Q: What is the target, and how does the starting design sit on it?

The target, a putative pre-16S rRNA nuclease from Coprothermobacter: MIVAVDFGLKRIGMARSDDSETWAFPHKTLEGNDLETKLIIELKKIGPRVVVLGLPRNMDGTEGEMAVAVRALGQRLEDVGFTVDFWDERLTSRLVSRQDPRSLKKAIKDKGKVDLMSAVLILQEYINARRRTNEPQ

The starting 72-residue minibinder: QSPKEEFEEGLDQLEELLEENDVDEDNAMLVAKLYLNLGKIYKQLGDDEEYLEKGREFFEEGIEIIEEAIAQ

Co-folded model of the target and the binder:
């Protein structure tokens, strides 16, 4: 089983793979105080083979303070005994240019759901990239 | 919980996650990609006309979001 984490200062989105490690599904959004402790508790309950951390980068390829925090989290998870890998979030699809606001102007009501969706996409793209490496197209 | 039950629960959770959310400018491609993933899942399950129809509908939803984003 693979678990992906979209780390944030206020919330953490978590996704988990199916047993075959083929498809990514939502797991949980963590909120409140002591997010790292809550994350470690959840990861121990799941017992994943690999924890994938989404690594946020600026569009120019530079890393900011959030990327430093994610790398530090990765080290602490390794110290506890997890296997950690990183996924560059620039590899997820994003809109490159602005759209007509009226055509795309919809609101997501729950910010925790956005974090959860992000974690699912990180995990699915990580899985897809590994399959592409092992099974040339 | 069995691997089959865990898969079915995960699939239900992914569908619920997407059905409850509107698309905004910042998240359009994220949402579209997840709809395309649902379509791929149902295509792979594929033996039942109901599954094939659900897969087609999820693909169409994802494509519609992408087309709307590109129509600028």
């Amino acid at each position: 089983m693979i678990v992906a984490v979209d780390f944030g200062l206020k919330r953490i989105g978590m996704a988990r793979s199916d047993d075959s490690e083929t498809w990514a599904f939502p797991h949980k959004t963590l909120e409140g105080n002591d997010l790292e402790t809550k994350l470690i508790i959840e990861l121990k309950k799941i017992g994943p083979r690999v924890v994938v951390l989404g690594l946020p980068r600026n569009m120019d390829g530079t890393e900011g303070e959030m990327a430093v925090a994610v790398r530090a989290l990765g080290q602490r998870l390794e110290d506890v005994g997890f296997t950690v890998d990183f996924w560059d979030e620039r590899l997820t699809s994003r809109l490159v240019s602005r759209q007509d606001p009226r055509s795309l102007k919809k609101a997501i009501k729950d910010k925790g759901k956005v974090d959860l969706m992000s974690a699912v996409l990180i995990l699915q793209e990580y899985i897809n990239a590994r399959r592409r490496t092992n099974e040339p197209q | 919980q069995s691997p089959k039950e865990e898969f079915e629960e995960g699939l239900d959770q992914l569908e619920e996650l997407l059905e409850e959310n509107d698309v905004d400018e910042d998240n359009a491609m994220l949402v579209a990609k997840l709809y395309l993933n649902l379509g791929k899942i149902y295509k792979q399950l594929g033996d039942d006309e109901e599954y094939l129809e659900k897969g087609r509908e999820f693909f169409e939803e994802g494509i519609e979001i992408i087309e709307e984003a590109i129509a600028q």

A: All structures and binding effects here are computed, not measured. The binder's first helix lays F7, L11 and L14 across target F25, while L17 reaches target P26, K113, L116 and M117. Its second helix sets L30 and L34 against target M117 and L121, and I41 against target W23 and F25.

Q: Is L11→A with N27→D, V31→P and A69→E expected to increase the binder's affinity?

A: No; a large decrease is expected, with no reliable pose. Alanine shortens a side chain resting on target F25, and proline replaces one on target M117, probably distorting helix 2. The other two positions contribute little contact, but no mutation is isolated.

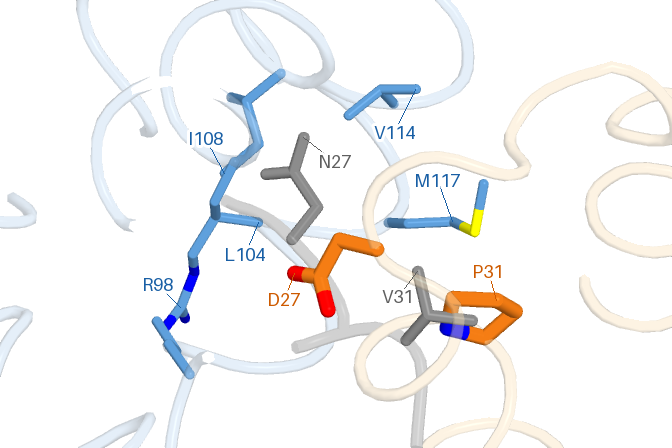
Binder N27→D and V31→P near target I108, V114 and M117, with old side chains gray, new ones orange and target residues blue. These views use one predicted model apiece and draw its polar contacts as dashes; some don't hold up in repeat predictions, and the text doesn't count them.

Q: What would you anticipate from E6→D, L14→K, L17→A and E68→L?

A: A steep predicted decline, leaving the binder's placement uncertain. Binder L14 covers target F25 and P26, and L17 bridges target P26 and the helix bearing M117. Charging one leucine and shortening the other plausibly undoes that hydrophobic packing.

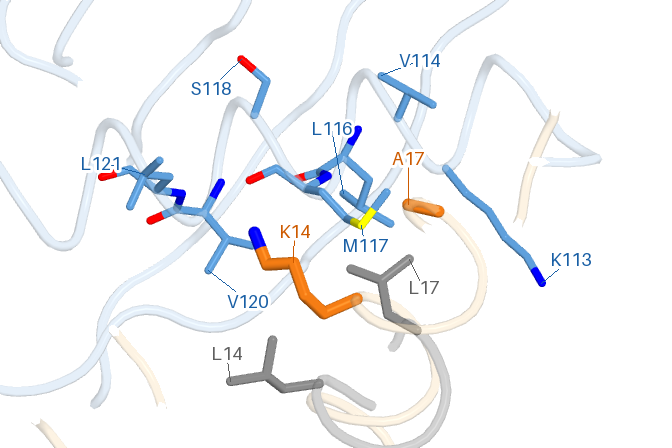
L17→A and L14→K, overlaid on the earlier pose, near target K113, L116 and M117.

Q: Is N21→T harmful or helpful to the complex?

A: Helpful, by prediction, and it becomes the running best. The loop asparagine has no steady contact, whereas threonine rests against target M117, whose nonpolar side chain may suit the methyl group. Binder E20 trades its salt bridge to target K113 for a backbone hydrogen bond, and binder K33 loses its bridge to target E125.

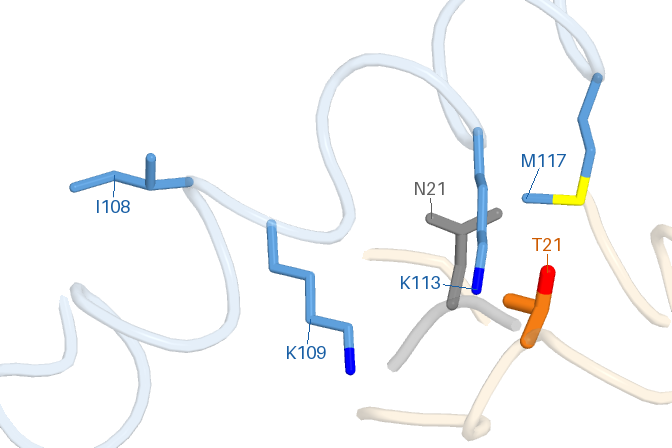
N21→T with target K109, K113 and M117.

Q: Does the F7→W, G10→N, A28→H variant bind less well than the running best?

A: Yes, far less well in the prediction. Binder W7 touches target D18, W23 and F25, N10 hydrogen-bonds to target R16, and H28 makes no steady contact. However, binder P3, L11 and Q13 lose their packing, so the added bulk may shift helix 1.

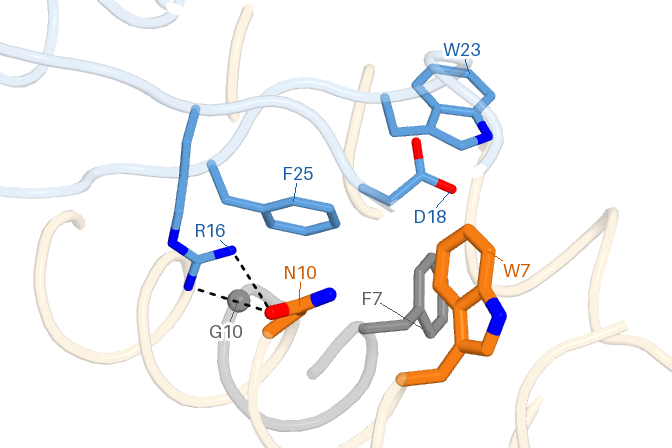
F7→W and G10→N with target R16, D18, W23 and F25.

Q: Describe the binding consequence of Q13→V, E25→Q and L30→E.

A: Decline, predicted to be large, with no dependable pose. Binder L30 sits among target M117, S118 and L121, where burying a carboxylate should be costly. That is a likely cause, though the step also replaces binder Q13, which touches target P26.

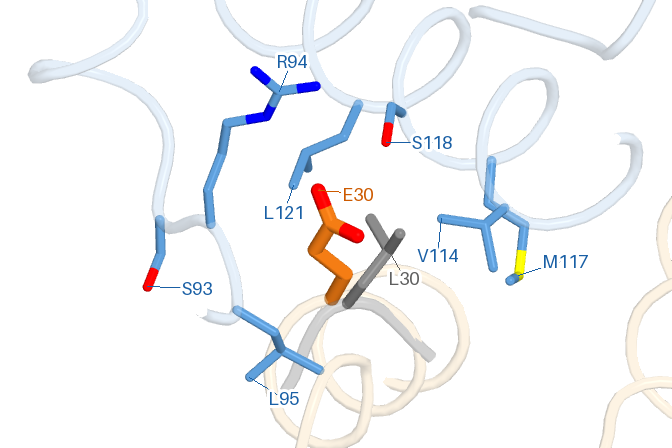
L30→E, overlaid on the earlier pose, near target M117, S118 and L121.

Q: Would ordering P3→E, E6→D and L11→M give me a better binder than I have now?

A: No, a worse one is predicted. Binder E3 brings another negative charge near target D19, while D6 stays near that aspartate and loses the salt bridge to target R16. Repulsion is a reasonable explanation. Binder M11 still touches target F25, but binder F7 leaves target D18.

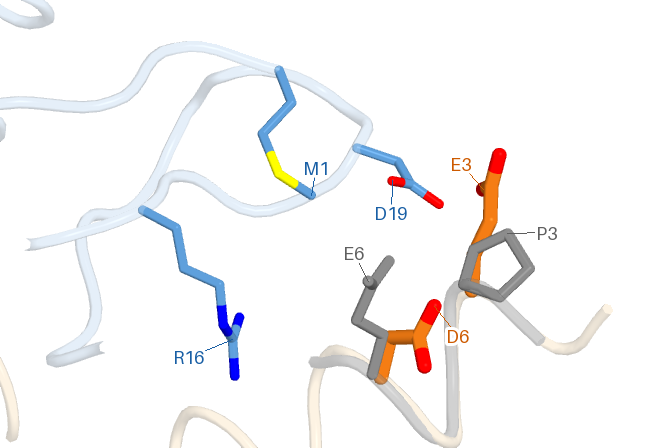
E6→D and P3→E with target M1, R16 and D19.

Q: Is I41→N expected to increase affinity?

A: No; a large decrease is expected. The helix 2 isoleucine spans target W23 and F25. Asparagine keeps the tryptophan contact and hydrogen-bonds to target Q124, but loses target F25, as does binder L14. New polar contacts apparently cannot replace nonpolar cover on these rings.

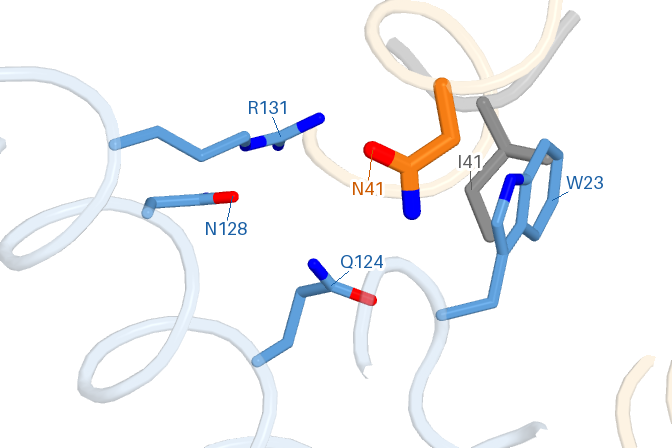
I41→N near target W23, Q124 and N128, with the old binder overlaid on the new pose.

Q: If you tried D26→Y, L30→M, V31→S and A69→I, what would you anticipate?

A: A predicted improvement, and all four carry forward. In the binder's loop, D26 touches target S97, whereas the larger Y26 reaches target V96, S103 and A107. Binder M30 keeps leucine's partners, S31 only grazes target M117, and I69 has no steady contact. Binder E25 gains a hydrogen bond to target S103, and binder K33 regains its salt bridge. Broader loop packing may help, but the credit belongs to the group.

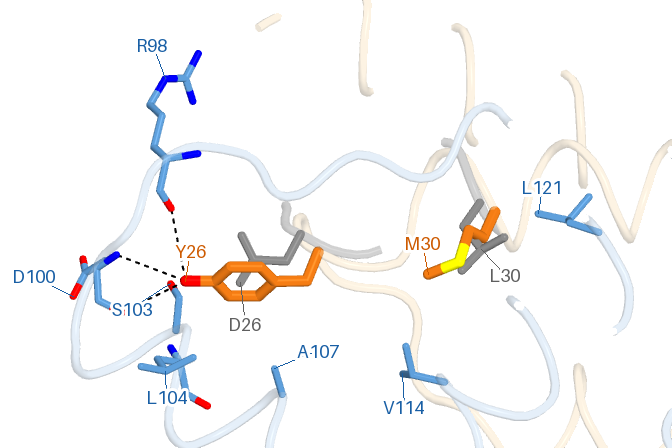
D26→Y and L30→M with target S103, A107 and L121.

Q: Are Q13→Y, L17→F, D24→L and Q72→H together harmful or helpful?

A: Very harmful, as modelled, and no trustworthy pose emerges. The step replaces binder Q13, which hydrogen-bonds to target R16, and L17, which fits among target P26, K113, L116 and M117. Aromatic rings may be too bulky there.

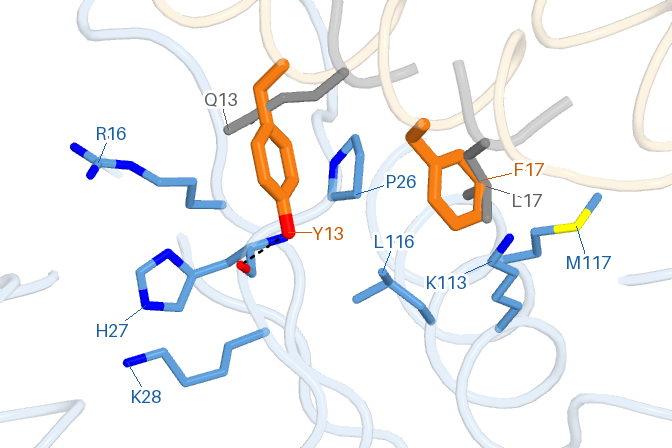
L17→F and Q13→Y with target R16, P26, L116 and M117.

Q: Does the L34→I variant bind less well than the running best?

A: Yes, weaker binding is predicted. Leucine contacts target M117, V120 and L121, while isoleucine misses the valine. Binder I41 also loses target F25, and binder Y26 loses target V96. Both isomers are hydrophobic, so shape probably matters: isoleucine branches closer to the backbone.

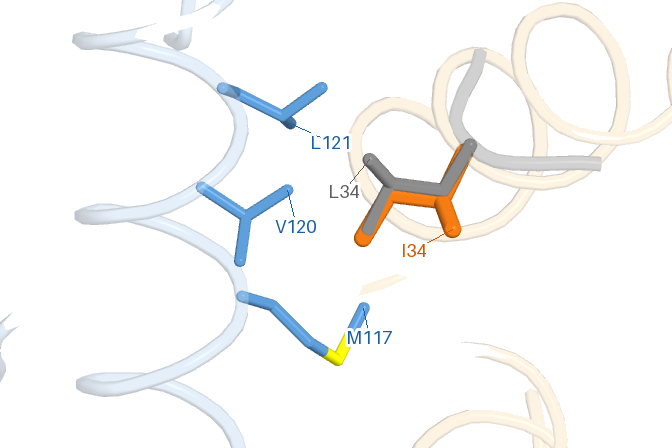
L34→I with target M117, V120 and L121.

Q: What follows for binding from Q13→G, E25→H, M29→H and L34→K?

A: Decline, a severe one by computation, without a settled pose. Lysine would bring charge into the nonpolar patch around target V120. Glycine also removes the side chain bonded to target R16 and may loosen helix 1.

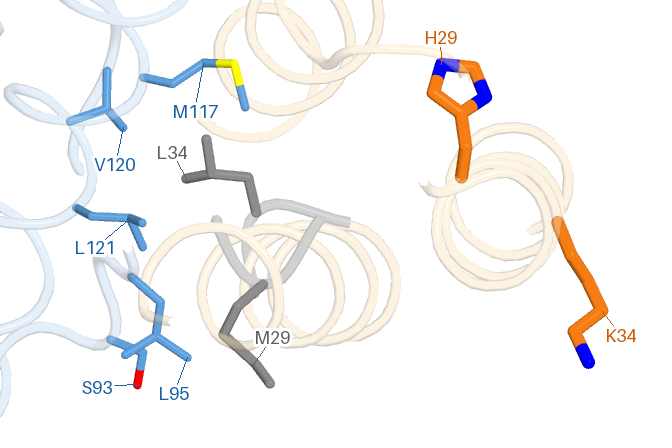
L34→K and M29→H, overlaid on the earlier pose, near target M117, V120 and L121.

Q: Would ordering E6→Q, F7→L and L11→I give me a better binder?

A: Yes, a better one is predicted, and it becomes the running best. Binder E6 lies near the like-charged target D19, whereas neutral Q6 hydrogen-bonds to that residue's side chain and backbone. Binder L7 and I11 keep their predecessors' contacts, including target F25, and binder Q44 gains a hydrogen bond to target W23. Relieved repulsion is a plausible reason, although Q6 is not tested alone.

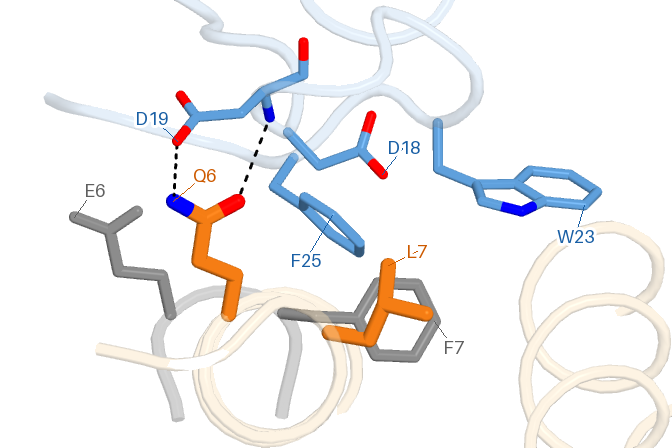
F7→L and E6→Q with target D18, D19, W23 and F25.

Q: Are Q6→T, L14→F, L18→F and L34→G expected to increase affinity?

A: No; a large decrease is expected, and the pose is unresolved. Glycine strips away the side chain covering target M117, V120 and L121. Threonine may be too short to bond with target D19, and the phenylalanines may crowd helix 1.

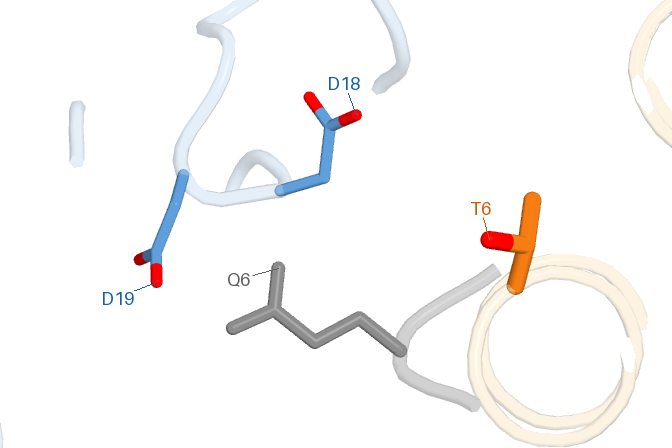
Q6→T, overlaid on the earlier pose, near target D18 and D19.

Q: What outcome would you anticipate for D24→T, Y26→D, I41→Y and Q44→E?

A: A sharp predicted decline. Binder D26 gives up tyrosine's packing and hydrogen bond with target S103, and E44 loses the hydrogen bond to target W23. Binder T24 makes no steady contact. Binder Y41 keeps both aromatic partners and adds hydrogen bonds to target A24 and Q124, so the contacts only partly explain so large a drop.

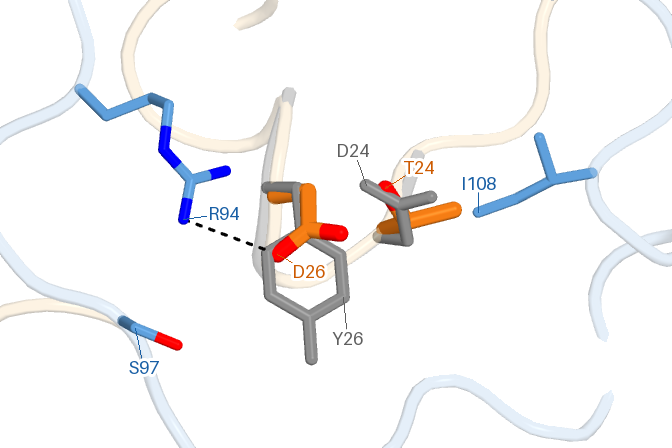
Y26→D and D24→T near target R94, S97 and I108, with the old binder overlaid on the new pose.

Q: Is combining Q13→L, L14→F, E20→K and I41→K harmful or helpful?

A: Strongly harmful in the prediction, which cannot place the binder reliably. Binder K41 would put charge against target W23 and F25, binder K20 could repel target K113, and leucine cannot keep glutamine's bond to target R16.

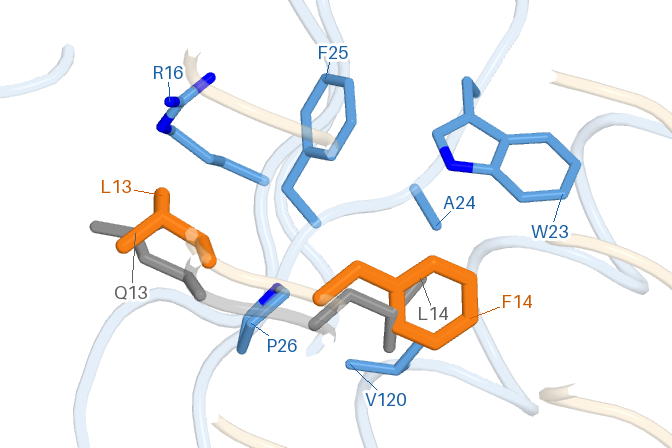
L14→F and Q13→L with target R16, F25 and P26.

Q: Does the L7→D, L18→I, L34→Y variant bind less well than the running best?

A: Yes, much less well as computed, with no convincing pose. Aspartate would sit beside target D18 and the rings of target W23 and F25, probably suiting neither. Tyrosine may overfill the site at target V120.

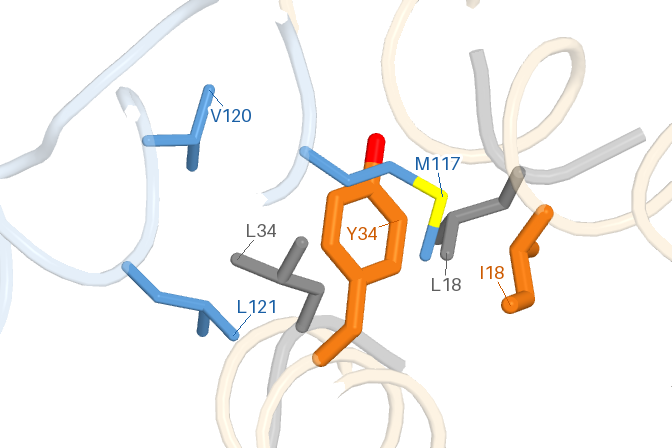
L34→Y and L18→I with target M117, V120 and L121.

Q: Give a verdict on the binding consequence of E20→F, D22→L and K33→S.

A: Decline, as predicted. The salt bridges from binder D22 to target K109 and from binder K33 to target E125 disappear, and binder F20 only brushes target K113. These charged sites seem to prefer oppositely charged partners.

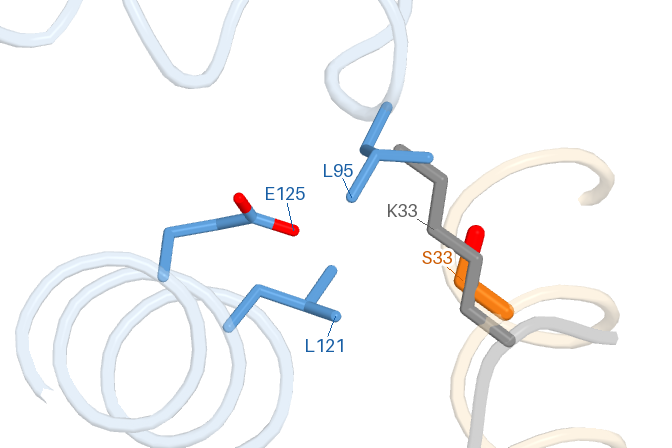
K33→S with target L95, L121 and E125.

Q: Which design is best overall?

A: The one carrying E6→Q, F7→L, L11→I, N21→T, D26→Y, L30→M, V31→S and A69→I. It is predicted to bind far better than the start, with a confidently modelled interface.

Its sequence: QSPKEQLEEGIDQLEELLEETDVDEYNAMMSAKLYLNLGKIYKQLGDDEEYLEKGREFFEEGIEIIEEIIAQ

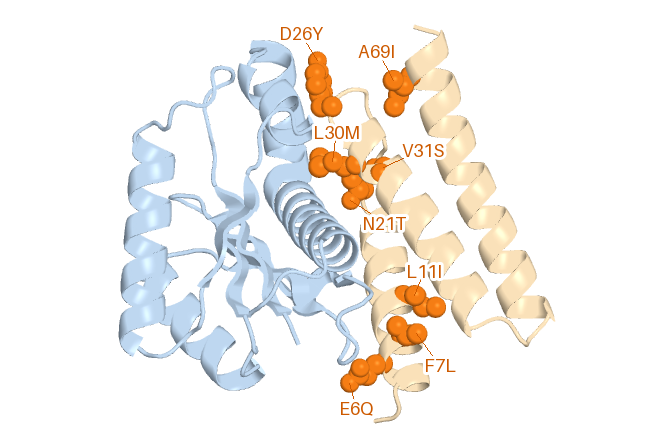
The final complex, with the target pale blue, the binder pale orange and side chains that differ from the start as orange spheres.

Q: What does this target want from a binder?

A: The predictions favor medium-sized nonpolar side chains on two patches. Binder L7, I11, L14 and I41 cover target W23, F25 and P26, while binder L17, T21, M30 and L34 line the target helix around M117. Single mutations support threonine over asparagine at 21, leucine over isoleucine at 34, and isoleucine over asparagine at 41. The other preferences are inferred from grouped changes.

Around those patches, the favored design matches polar partners: binder Q6 with target D19, binder Q13 with target R16, binder Y26 with target S103, and binder Q44 with target W23. Binder D22 and K33 supply salt bridges.

The predictions argue against acids near target D19, charges on either hydrophobic patch, proline within helix 2, and shrinking binder L17 or L34 or swapping them for aromatic rings. Extra hydrogen bonds do not appear to pay when they cost central packing.